User: The target is an anti-sigma factor antagonist from Micromonospora: MSIGPFTVAEGRGRLVVTGEIDIATSGELASVLADLLDGAPPAALELDFGGVRFLDSSGILVLLRAQGRAADRGCRLTVADVQPTVRRVLEITGVLELLGLGTSAEAADDAPPIR

The starting design is an 82-residue minibinder: SLKEEIKKKFREEGKEIIDYYVKKNPEKARKFPKDQLEELLEEWAEGFDEKIDKMPDDEEKLKEYLRLNIDSFNEILESLFN

Predicted structure:
């Protein structure tokens, strides 16, 4: 599993995650997300899952906890580019509905100051 | 084989966990139907099988890996149903 790069533009963060999120790797993802969300999080954080080939229960727990932290900090957490099998896992667990699909920042007339 | 026994045990214990939560909270089972939870279990079991196959034939490590994954599955079901 590879985490990064993390980039921020116009109050929108993007974190790339690649590989398999399972019991052996999910702790590192949890630590990175906690650091981002406990610090000065962007108004929106998008997790690019285009390279995520596998997501198990440990990864779902990480995402649920990160969503709670993001909500507490006023940060909208989303996932993007999700592969079909991982999307189904997120659908069944209700995580996709909770987070929503972030495919990219919308046009510049997005109004972050009037959220 | 040991690996095959571990793979079977993940599915057996996973189904027991699903049955436990569905029976204990039938109202939540409307939002998380048993057949969808079993679909989820099988998706995770296929990935679990792949990981088991890549691991050494070390009984202690295989059983530890099984226990960690079962505990994690139980925690997710608990979160969904509570």
């Amino acid at each position: 599993m590879s985490i990064g790069p993390f980039t921020v533009a116009e109050g929108r963060g993007r974190l790339v995650v690649t590989g398999e999120i399972d019991i052996a790797t999910s702790g590192e993802l949890a630590s990175v997300l906690a650091d981002l969300l406990d610090g000065a999080p962007p108004a929106a954080l998008e997790l690019d899952f285009g390279g995520v080939r596998f997501l198990d229960s440990s990864g779902i727990l990480v995402l649920l906890r990160a969503q709670g932290r993001a909500a507490d900090r006023g940060c909208r957490l989303t996932v993007a580019d999700v592969q079909p099998t991982v999307r189904r896992v997120l659908e069944i667990t209700g995580v996709l509905e909770l987070l929503g699909l972030g495919t990219s920042a919308e046009a510049a007339d997005d109004a972050p100051p009037i959220r | 084989s040991l690996k095959e026994e571990i793979k079977k045990k993940f599915r057996e214990e996973g189904k027991e966990i699903i049955d436990y939560y569905v029976k204990k909270n039938p109202e939540k089972a409307r939002k998380f139907p048993k057949d969808q939870l079993e679909e989820l279990l099988e998706e995770w079991a296929e990935g679990f099988d792949e990981k088991i196959d890549k691991m050494p034939d070390d009984e202690e490590k295989l059983k530890e890996y099984l226990r960690l994954n079962i505990d994690s599955f139980n925690e997710i079901l608990e979160s969904l149903f509570n």

What does the site look like?

Expert: The target offers a hydrophobic surface including Ile60, Leu61, Val89, Ile92 and Thr93, beside Ser57 and Ser58. Its Glu20, Asp22, Arg65 and Arg88 supply charges, and the binder meets the site with helices 3 and 4. All structures and binding outcomes here are computed predictions rather than measurements. Each step is compared with the parent, the best design so far.

User: Binder Ser79, in helix 4, grazes target Leu64. What is the expected outcome of Ser79 to Glu?

Expert: Predicted binding is much impaired relative to the parent. The variant cannot be placed reliably, and serine's marginal contact doesn't explain the loss.

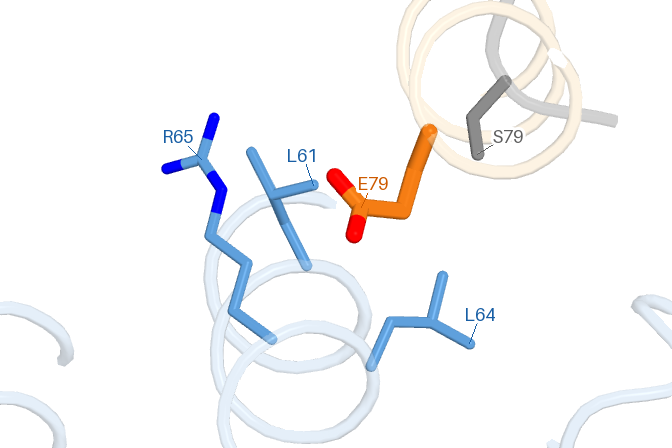
Ser79 to Glu near target Leu61, Leu64 and Arg65, with the old side chain gray, the new one orange and target residues blue. In every panel, a dashed line is a polar contact in that particular model; the text follows the consensus of the predictions, so the two can differ.

User: In helix 4, binder Ser72 hydrogen-bonds to target Ser57 and the Ser58 backbone, while binder Ile76 rests against target Ser57, Ile60 and Leu61. Does Ser72 to Ile with Ile76 to Leu disrupt association?

Expert: Yes, predicted association is severely disrupted, leaving the pose uncertain. Isoleucine lacks serine's hydrogen-bonding hydroxyl, which may matter, but the two swaps aren't separated here.

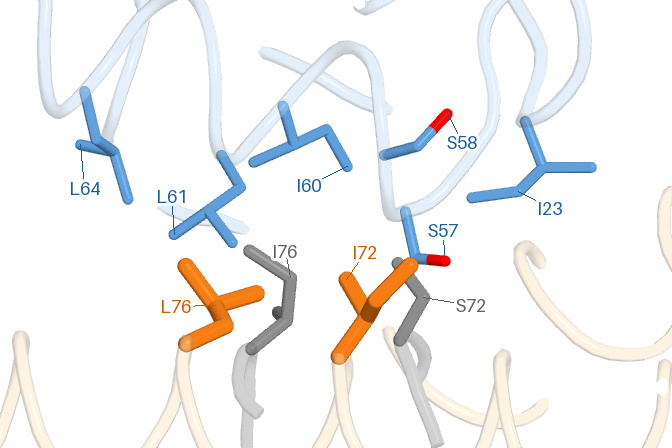
Ser72 to Ile and Ile76 to Leu, with target Ser57, Ser58, Ile60 and Leu61.

User: Binder Gln36, in helix 3, lies against target Ile92. Tighter or looser after Gln36 to Tyr?

Expert: Much looser, the prediction says. No dependable pose emerges; perhaps the rigid ring is too bulky for this spot.

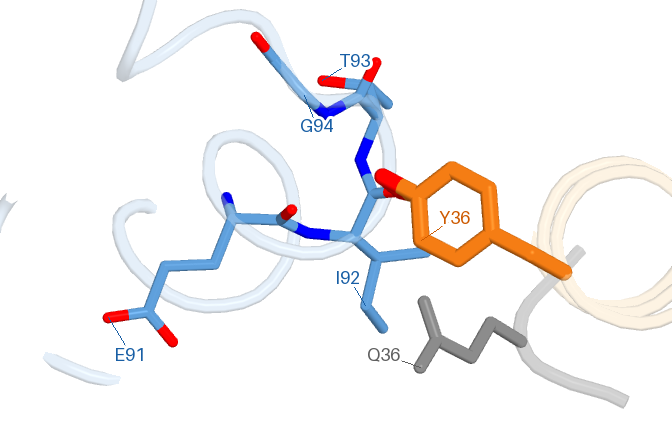
Gln36 to Tyr beside target Ile92, Thr93 and Gly94.

User: Back to binder Ser72 and its hydrogen bonds with target Ser57 and Ser58. Does Ser72 to Ala strengthen binding?

Expert: No, predicted binding gets far weaker, with no clear placement. Alanine essentially just removes the hydroxyl, so those hydrogen bonds probably help seat helix 4.

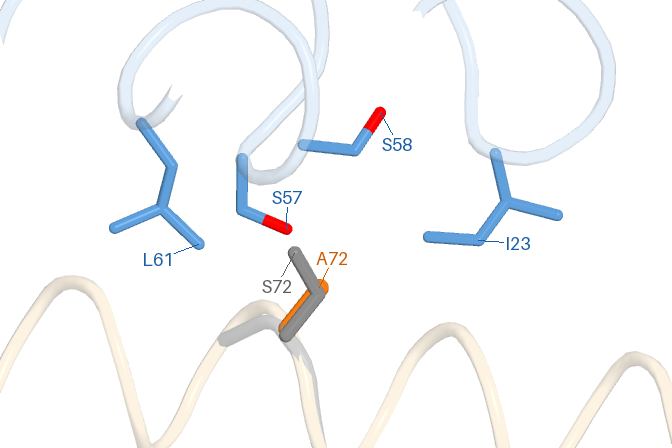
Ser72 to Ala, overlaid on the parent's pose, near target Ser57 and Ser58.

User: Binder Glu39, in helix 3, forms a salt bridge with target Arg88 and contacts target Ile92. Is binding lower or higher after Glu39 to Gln?

Expert: Lower, as modelled. The amide keeps the shape without the charge, but the pose is too uncertain to blame the salt bridge.

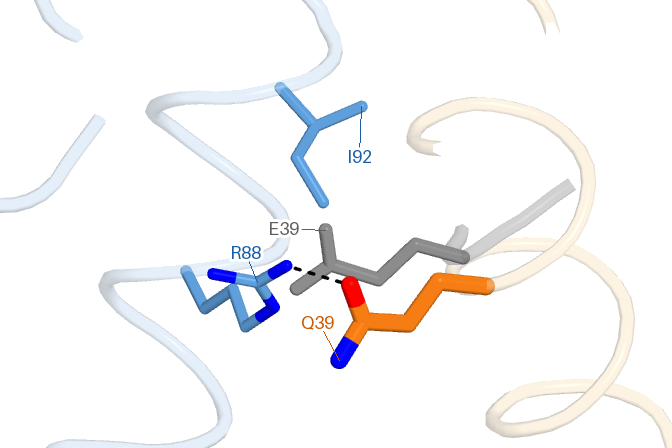
Glu39 to Gln beside target Arg88 and Ile92.

User: For that same partner of target Arg88 and Ile92, what is expected from Glu39 to Val?

Expert: Expected binding is comparable to the parent's, and the swap isn't kept. Valine only brushes both target residues, which suggests the salt bridge is dispensable. The contacts don't explain why glutamine fares worse.

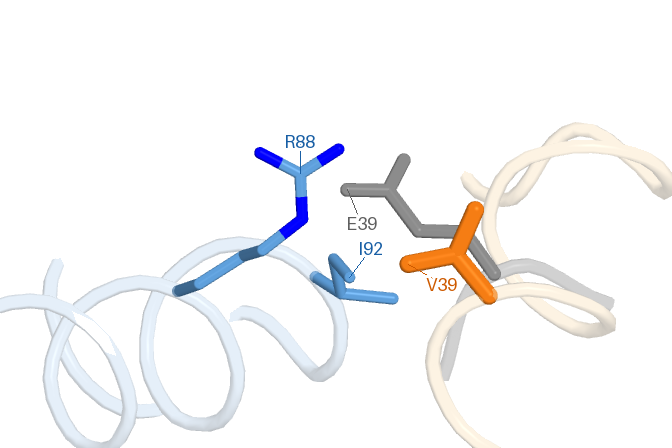
Glu39 to Val beside target Arg88 and Ile92.

User: Does Gln36 to Glu, where the binder leans on target Ile92, disrupt association?

Expert: Yes, modelled association is badly disrupted, and the new contacts are unclear. A charge beside a hydrophobic side chain may be costly because it must shed some water.

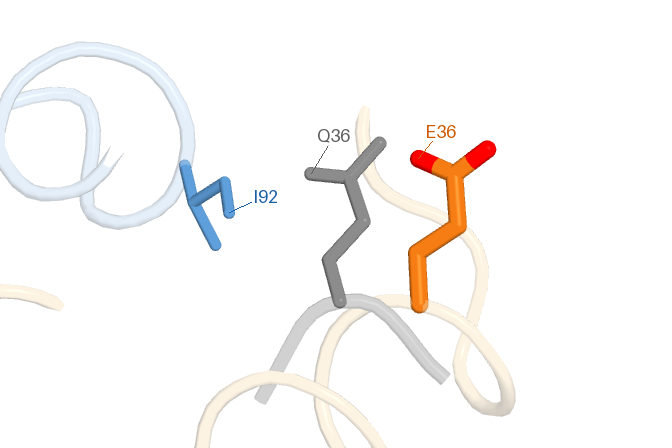
Gln36 to Glu next to target Ile92.

User: Binder Leu40, in helix 3, nestles against target Val89, Ile92 and Thr93, and binder Ser72 bonds to the target's serine pair. Tighter or looser after Leu40 to Met with Ser72 to Gln?

Expert: Far looser, as computed, without a trustworthy pose. Losing Ser72 could be enough, so methionine's own effect is unknown.

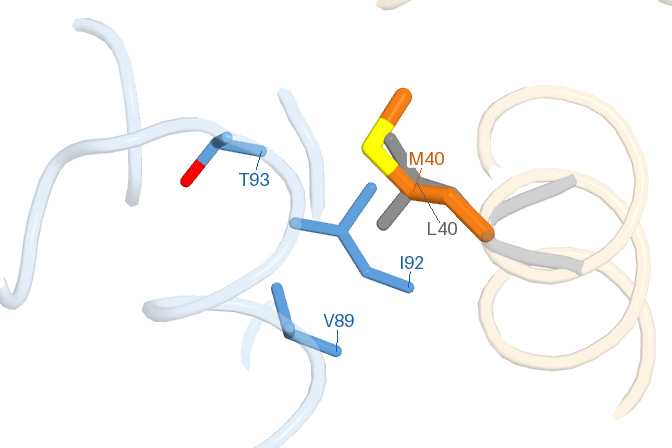
Leu40 to Met, overlaid on the parent's pose, with target Val89, Ile92 and Thr93.

User: Binder Lys51, in helix 3, forms salt bridges with target Glu20 and Asp22, while binder Ser79 skims target Leu64. Does Lys51 to Leu with Ser79 to Arg strengthen binding?

Expert: No, it gets much weaker in the prediction, and the arrangement is unresolved. Leucine cannot pair with the target's acids, a plausible cost, though the arginine may contribute.

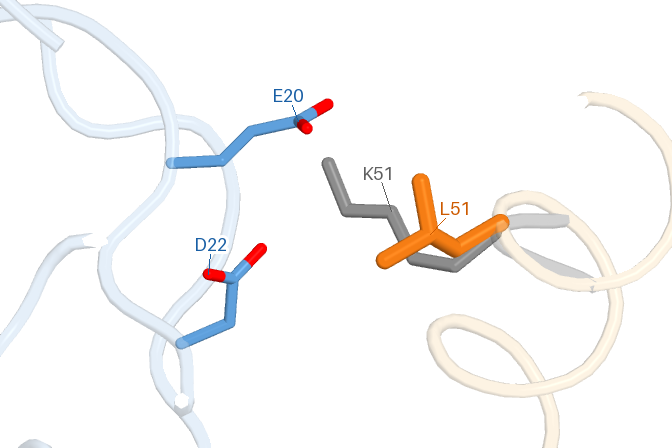
Lys51 to Leu, overlaid on the parent's pose, with target Glu20 and Asp22.

User: Binder Tyr65, in helix 4, lightly touches target Ile23. Is binding lower or higher after Tyr65 to Lys?

Expert: Computed binding is far lower, with no reliable placement. The ring may shelter target Ile23 or support the binder's fold; so faint a contact doesn't settle it.

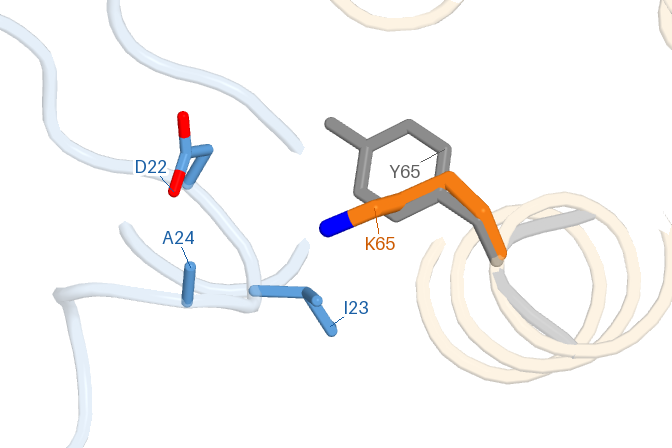
Tyr65 to Lys, overlaid on the parent's pose, near target Asp22, Ile23 and Ala24.

User: Binder Trp44, in helix 3, hydrogen-bonds to the target's Leu55 backbone and contacts its Asp56, Ser57, Ile60, Val89 and Thr93. What outcome is expected for Trp44 to Thr?

Expert: Binding is expected to be greatly impaired, with no settled pose. Threonine is probably too short to replace either the ring's broad packing or its hydrogen bond.

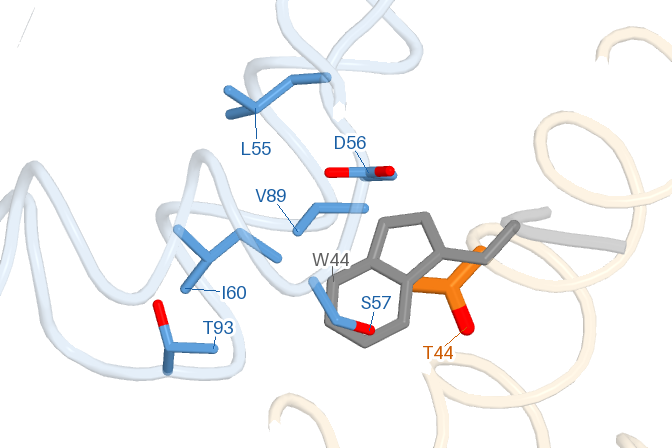
Trp44 to Thr among target Leu55, Ser57, Ile60 and Val89.

User: Binder Leu68, in helix 4, grazes target Ile23, a turn from binder Ser72 and its bonds to the target serines. Does Leu68 to Glu with Ser72 to Leu disrupt association?

Expert: Yes, it is predicted to suffer heavily, and the pose is doubtful. The missing hydroxyl, the new charge near target Ile23, or both could be responsible.

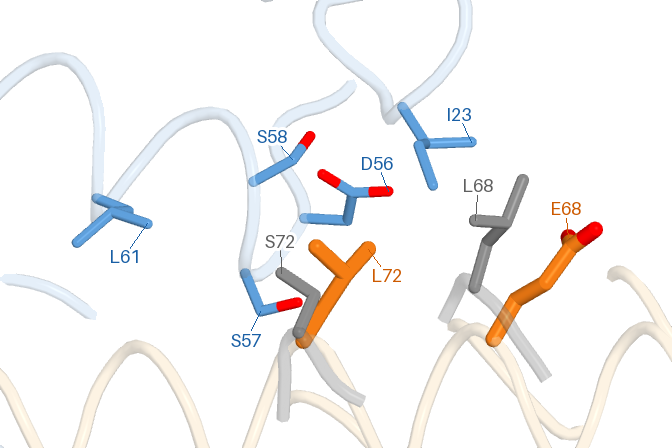
Leu68 to Glu and Ser72 to Leu, with target Ile23, Ser57 and Ser58.

User: Binder Glu43, in helix 3, just reaches target Phe54 and Thr85. Tighter or looser after Glu43 to Ile?

Expert: Far tighter, as predicted, and this variant becomes the parent. Ile43 sits against target Val89. A nonpolar side chain probably extends the hydrophobic patch of binder Leu40 and Trp44 and avoids partly burying a charge.

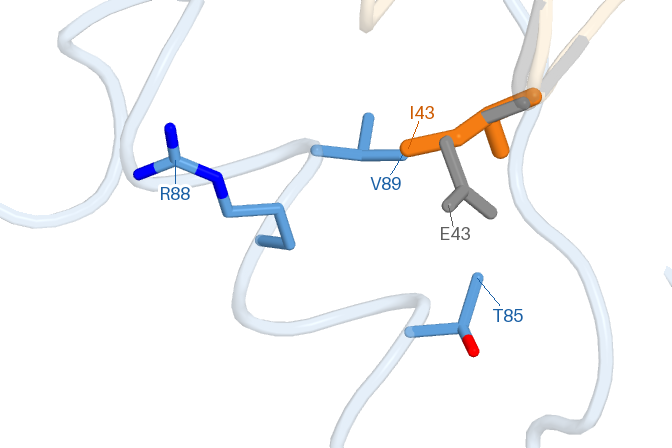
Glu43 to Ile with target Thr85, Arg88 and Val89.

User: Binder Glu39 now lies against target Arg88 and Ile92, keeping its salt bridge. Does Glu39 to Asn strengthen binding?

Expert: No, modelled binding gets much weaker. Asn39 hardly reaches either residue, although binder Ile43 gains contact with target Arg88. A short amide may offer neither charge pairing nor a useful nonpolar surface.

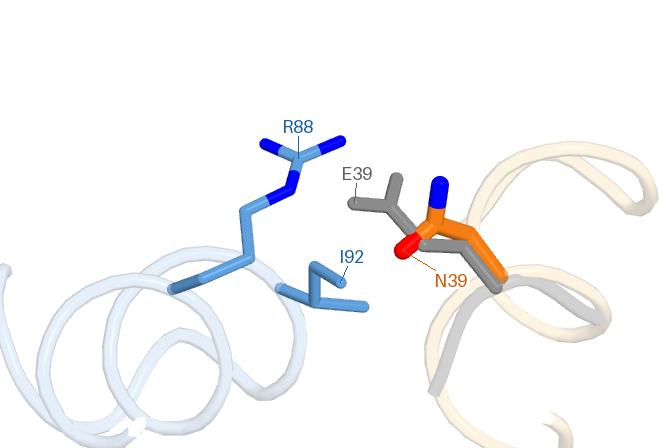
Glu39 to Asn beside target Arg88 and Ile92.

User: Binder Ile76 contacts target Ser57, Ile60 and Leu61, and binder Ser79 brushes target Leu64. Is binding lower or higher after Ile76 to Leu with Ser79 to Glu?

Expert: Higher, by prediction, and both swaps join the parent. Leu76 keeps the same partners, while Glu79 skims target Leu61, Leu64 and Arg65. Binder Tyr65 settles against target Ile23, and the binder's Phe73 backbone regains a hydrogen bond to target Ser57, but binder Leu80 leaves target Thr93. Helix 4 may be seated a little differently. Neither swap can take sole credit, and since Ser79 to Glu alone hurts the starting design, context seems to matter.

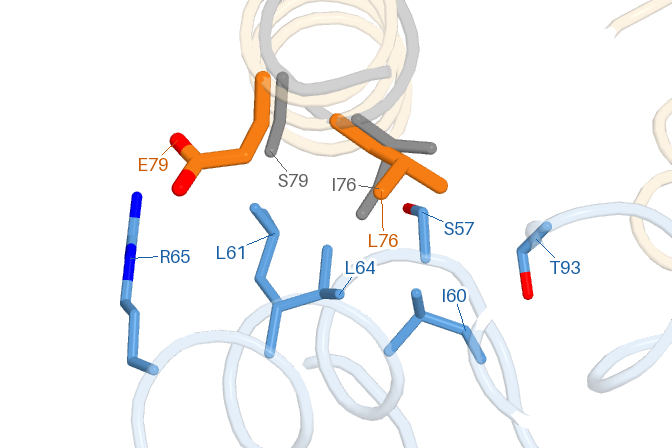
Ile76 to Leu and Ser79 to Glu, with target Ser57, Ile60, Leu61, Leu64 and Arg65.

User: Binder Glu39 still pairs with target Arg88 and touches target Ile92. What is expected from Glu39 to Tyr?

Expert: Predicted binding is comparable, and the parent stays. Tyrosine lies against both residues, perhaps making up for the salt bridge through packing. Binder Ile43 gains target Thr85, while binder Trp44 loses target Ile60.

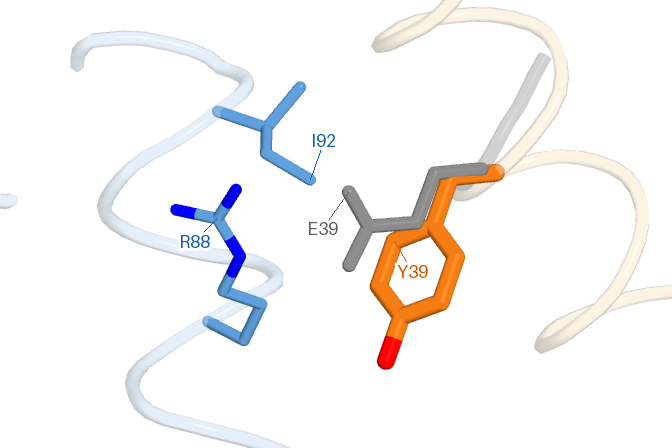
Glu39 to Tyr beside target Arg88 and Ile92.

User: Binder Leu37, in helix 3, grazes target Ile92, and binder Asn69, in helix 4, skims target Ile23, Asp56 and Ser57. Does Leu37 to Tyr with Asn69 to Asp disrupt association?

Expert: Yes, modelled association is weaker. Tyr37 still only grazes target Ile92, while Asp69 sits near target Asp56 and may repel it. Binder Phe32 and Gln36 lose their packing against target Thr93 and Ile92, although binder Lys51 and Phe73 gain some elsewhere. Either swap could be responsible.

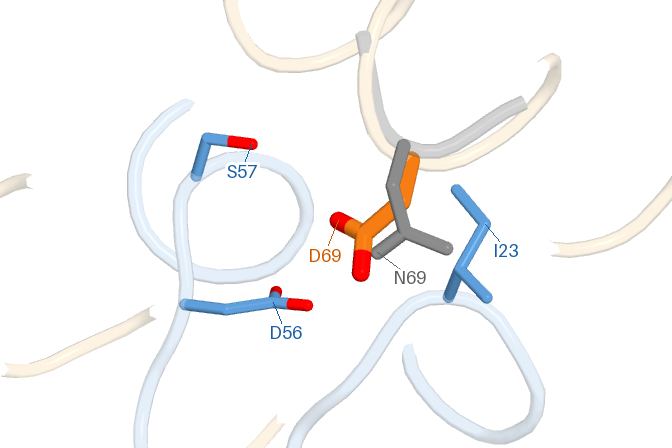
Asn69 to Asp near target Ile23, Asp56 and Ser57.

User: Binder Gln36 rests on target Ile92, and the backbone of binder Phe73, in helix 4, hydrogen-bonds to target Ser57. Tighter or looser after Gln36 to Ala with Phe73 to Ile?

Expert: Neither, really: expected binding stays about the same, so the swaps aren't kept. Both contacts persist, plausibly because alanine still reaches target Ile92 and a backbone bond needs no particular side chain. Again binder Ile43 gains target Thr85 and binder Trp44 loses target Ile60.

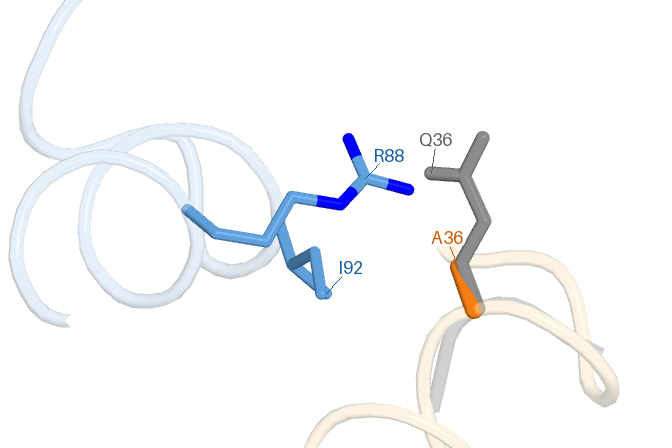
Gln36 to Ala near target Arg88 and Ile92.

User: Which design ranks best overall?

Expert: The one carrying Glu43 to Ile, Ile76 to Leu and Ser79 to Glu. It is predicted to bind far better than the start, with a confidently modelled interface. Its sequence is: SLKEEIKKKFREEGKEIIDYYVKKNPEKARKFPKDQLEELLEIWAEGFDEKIDKMPDDEEKLKEYLRLNIDSFNELLEELFN

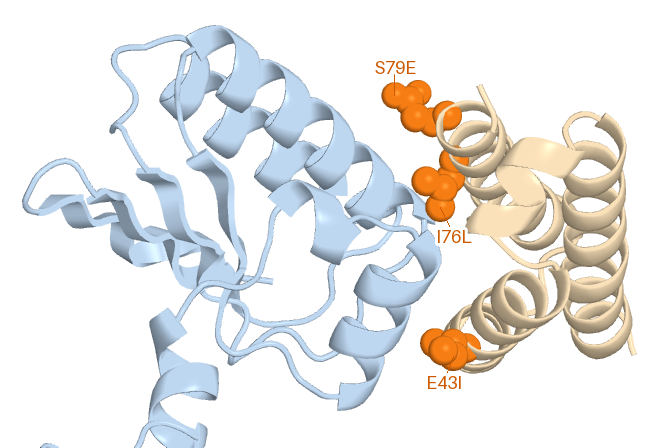
The final complex, with the target pale blue, the binder pale orange and the changed side chains as orange spheres.

User: What does this target want from a binder?

Expert: The predictions favor a hydrophobic face on helix 3, with binder Leu40, Ile43 and Trp44 around target Val89 and the tryptophan also bonding to the target's Leu55 backbone. On helix 4, they favor serine at 72 for hydrogen bonds to target Ser57 and Ser58, and an aliphatic residue at 76 against target Ile60 and Leu61. The best design also keeps Tyr65 on target Ile23, Lys51 paired with target Glu20 and Asp22, and Glu75 paired with target Arg65.

Binder position 39 accepts glutamate, valine or tyrosine, but fares worse with either amide. The predictions also disfavor threonine at 44, replacing Ser72, lysine at 65, and tyrosine or glutamate at 36. An acid facing target Asp56 is suspect too, though that evidence comes from a paired swap.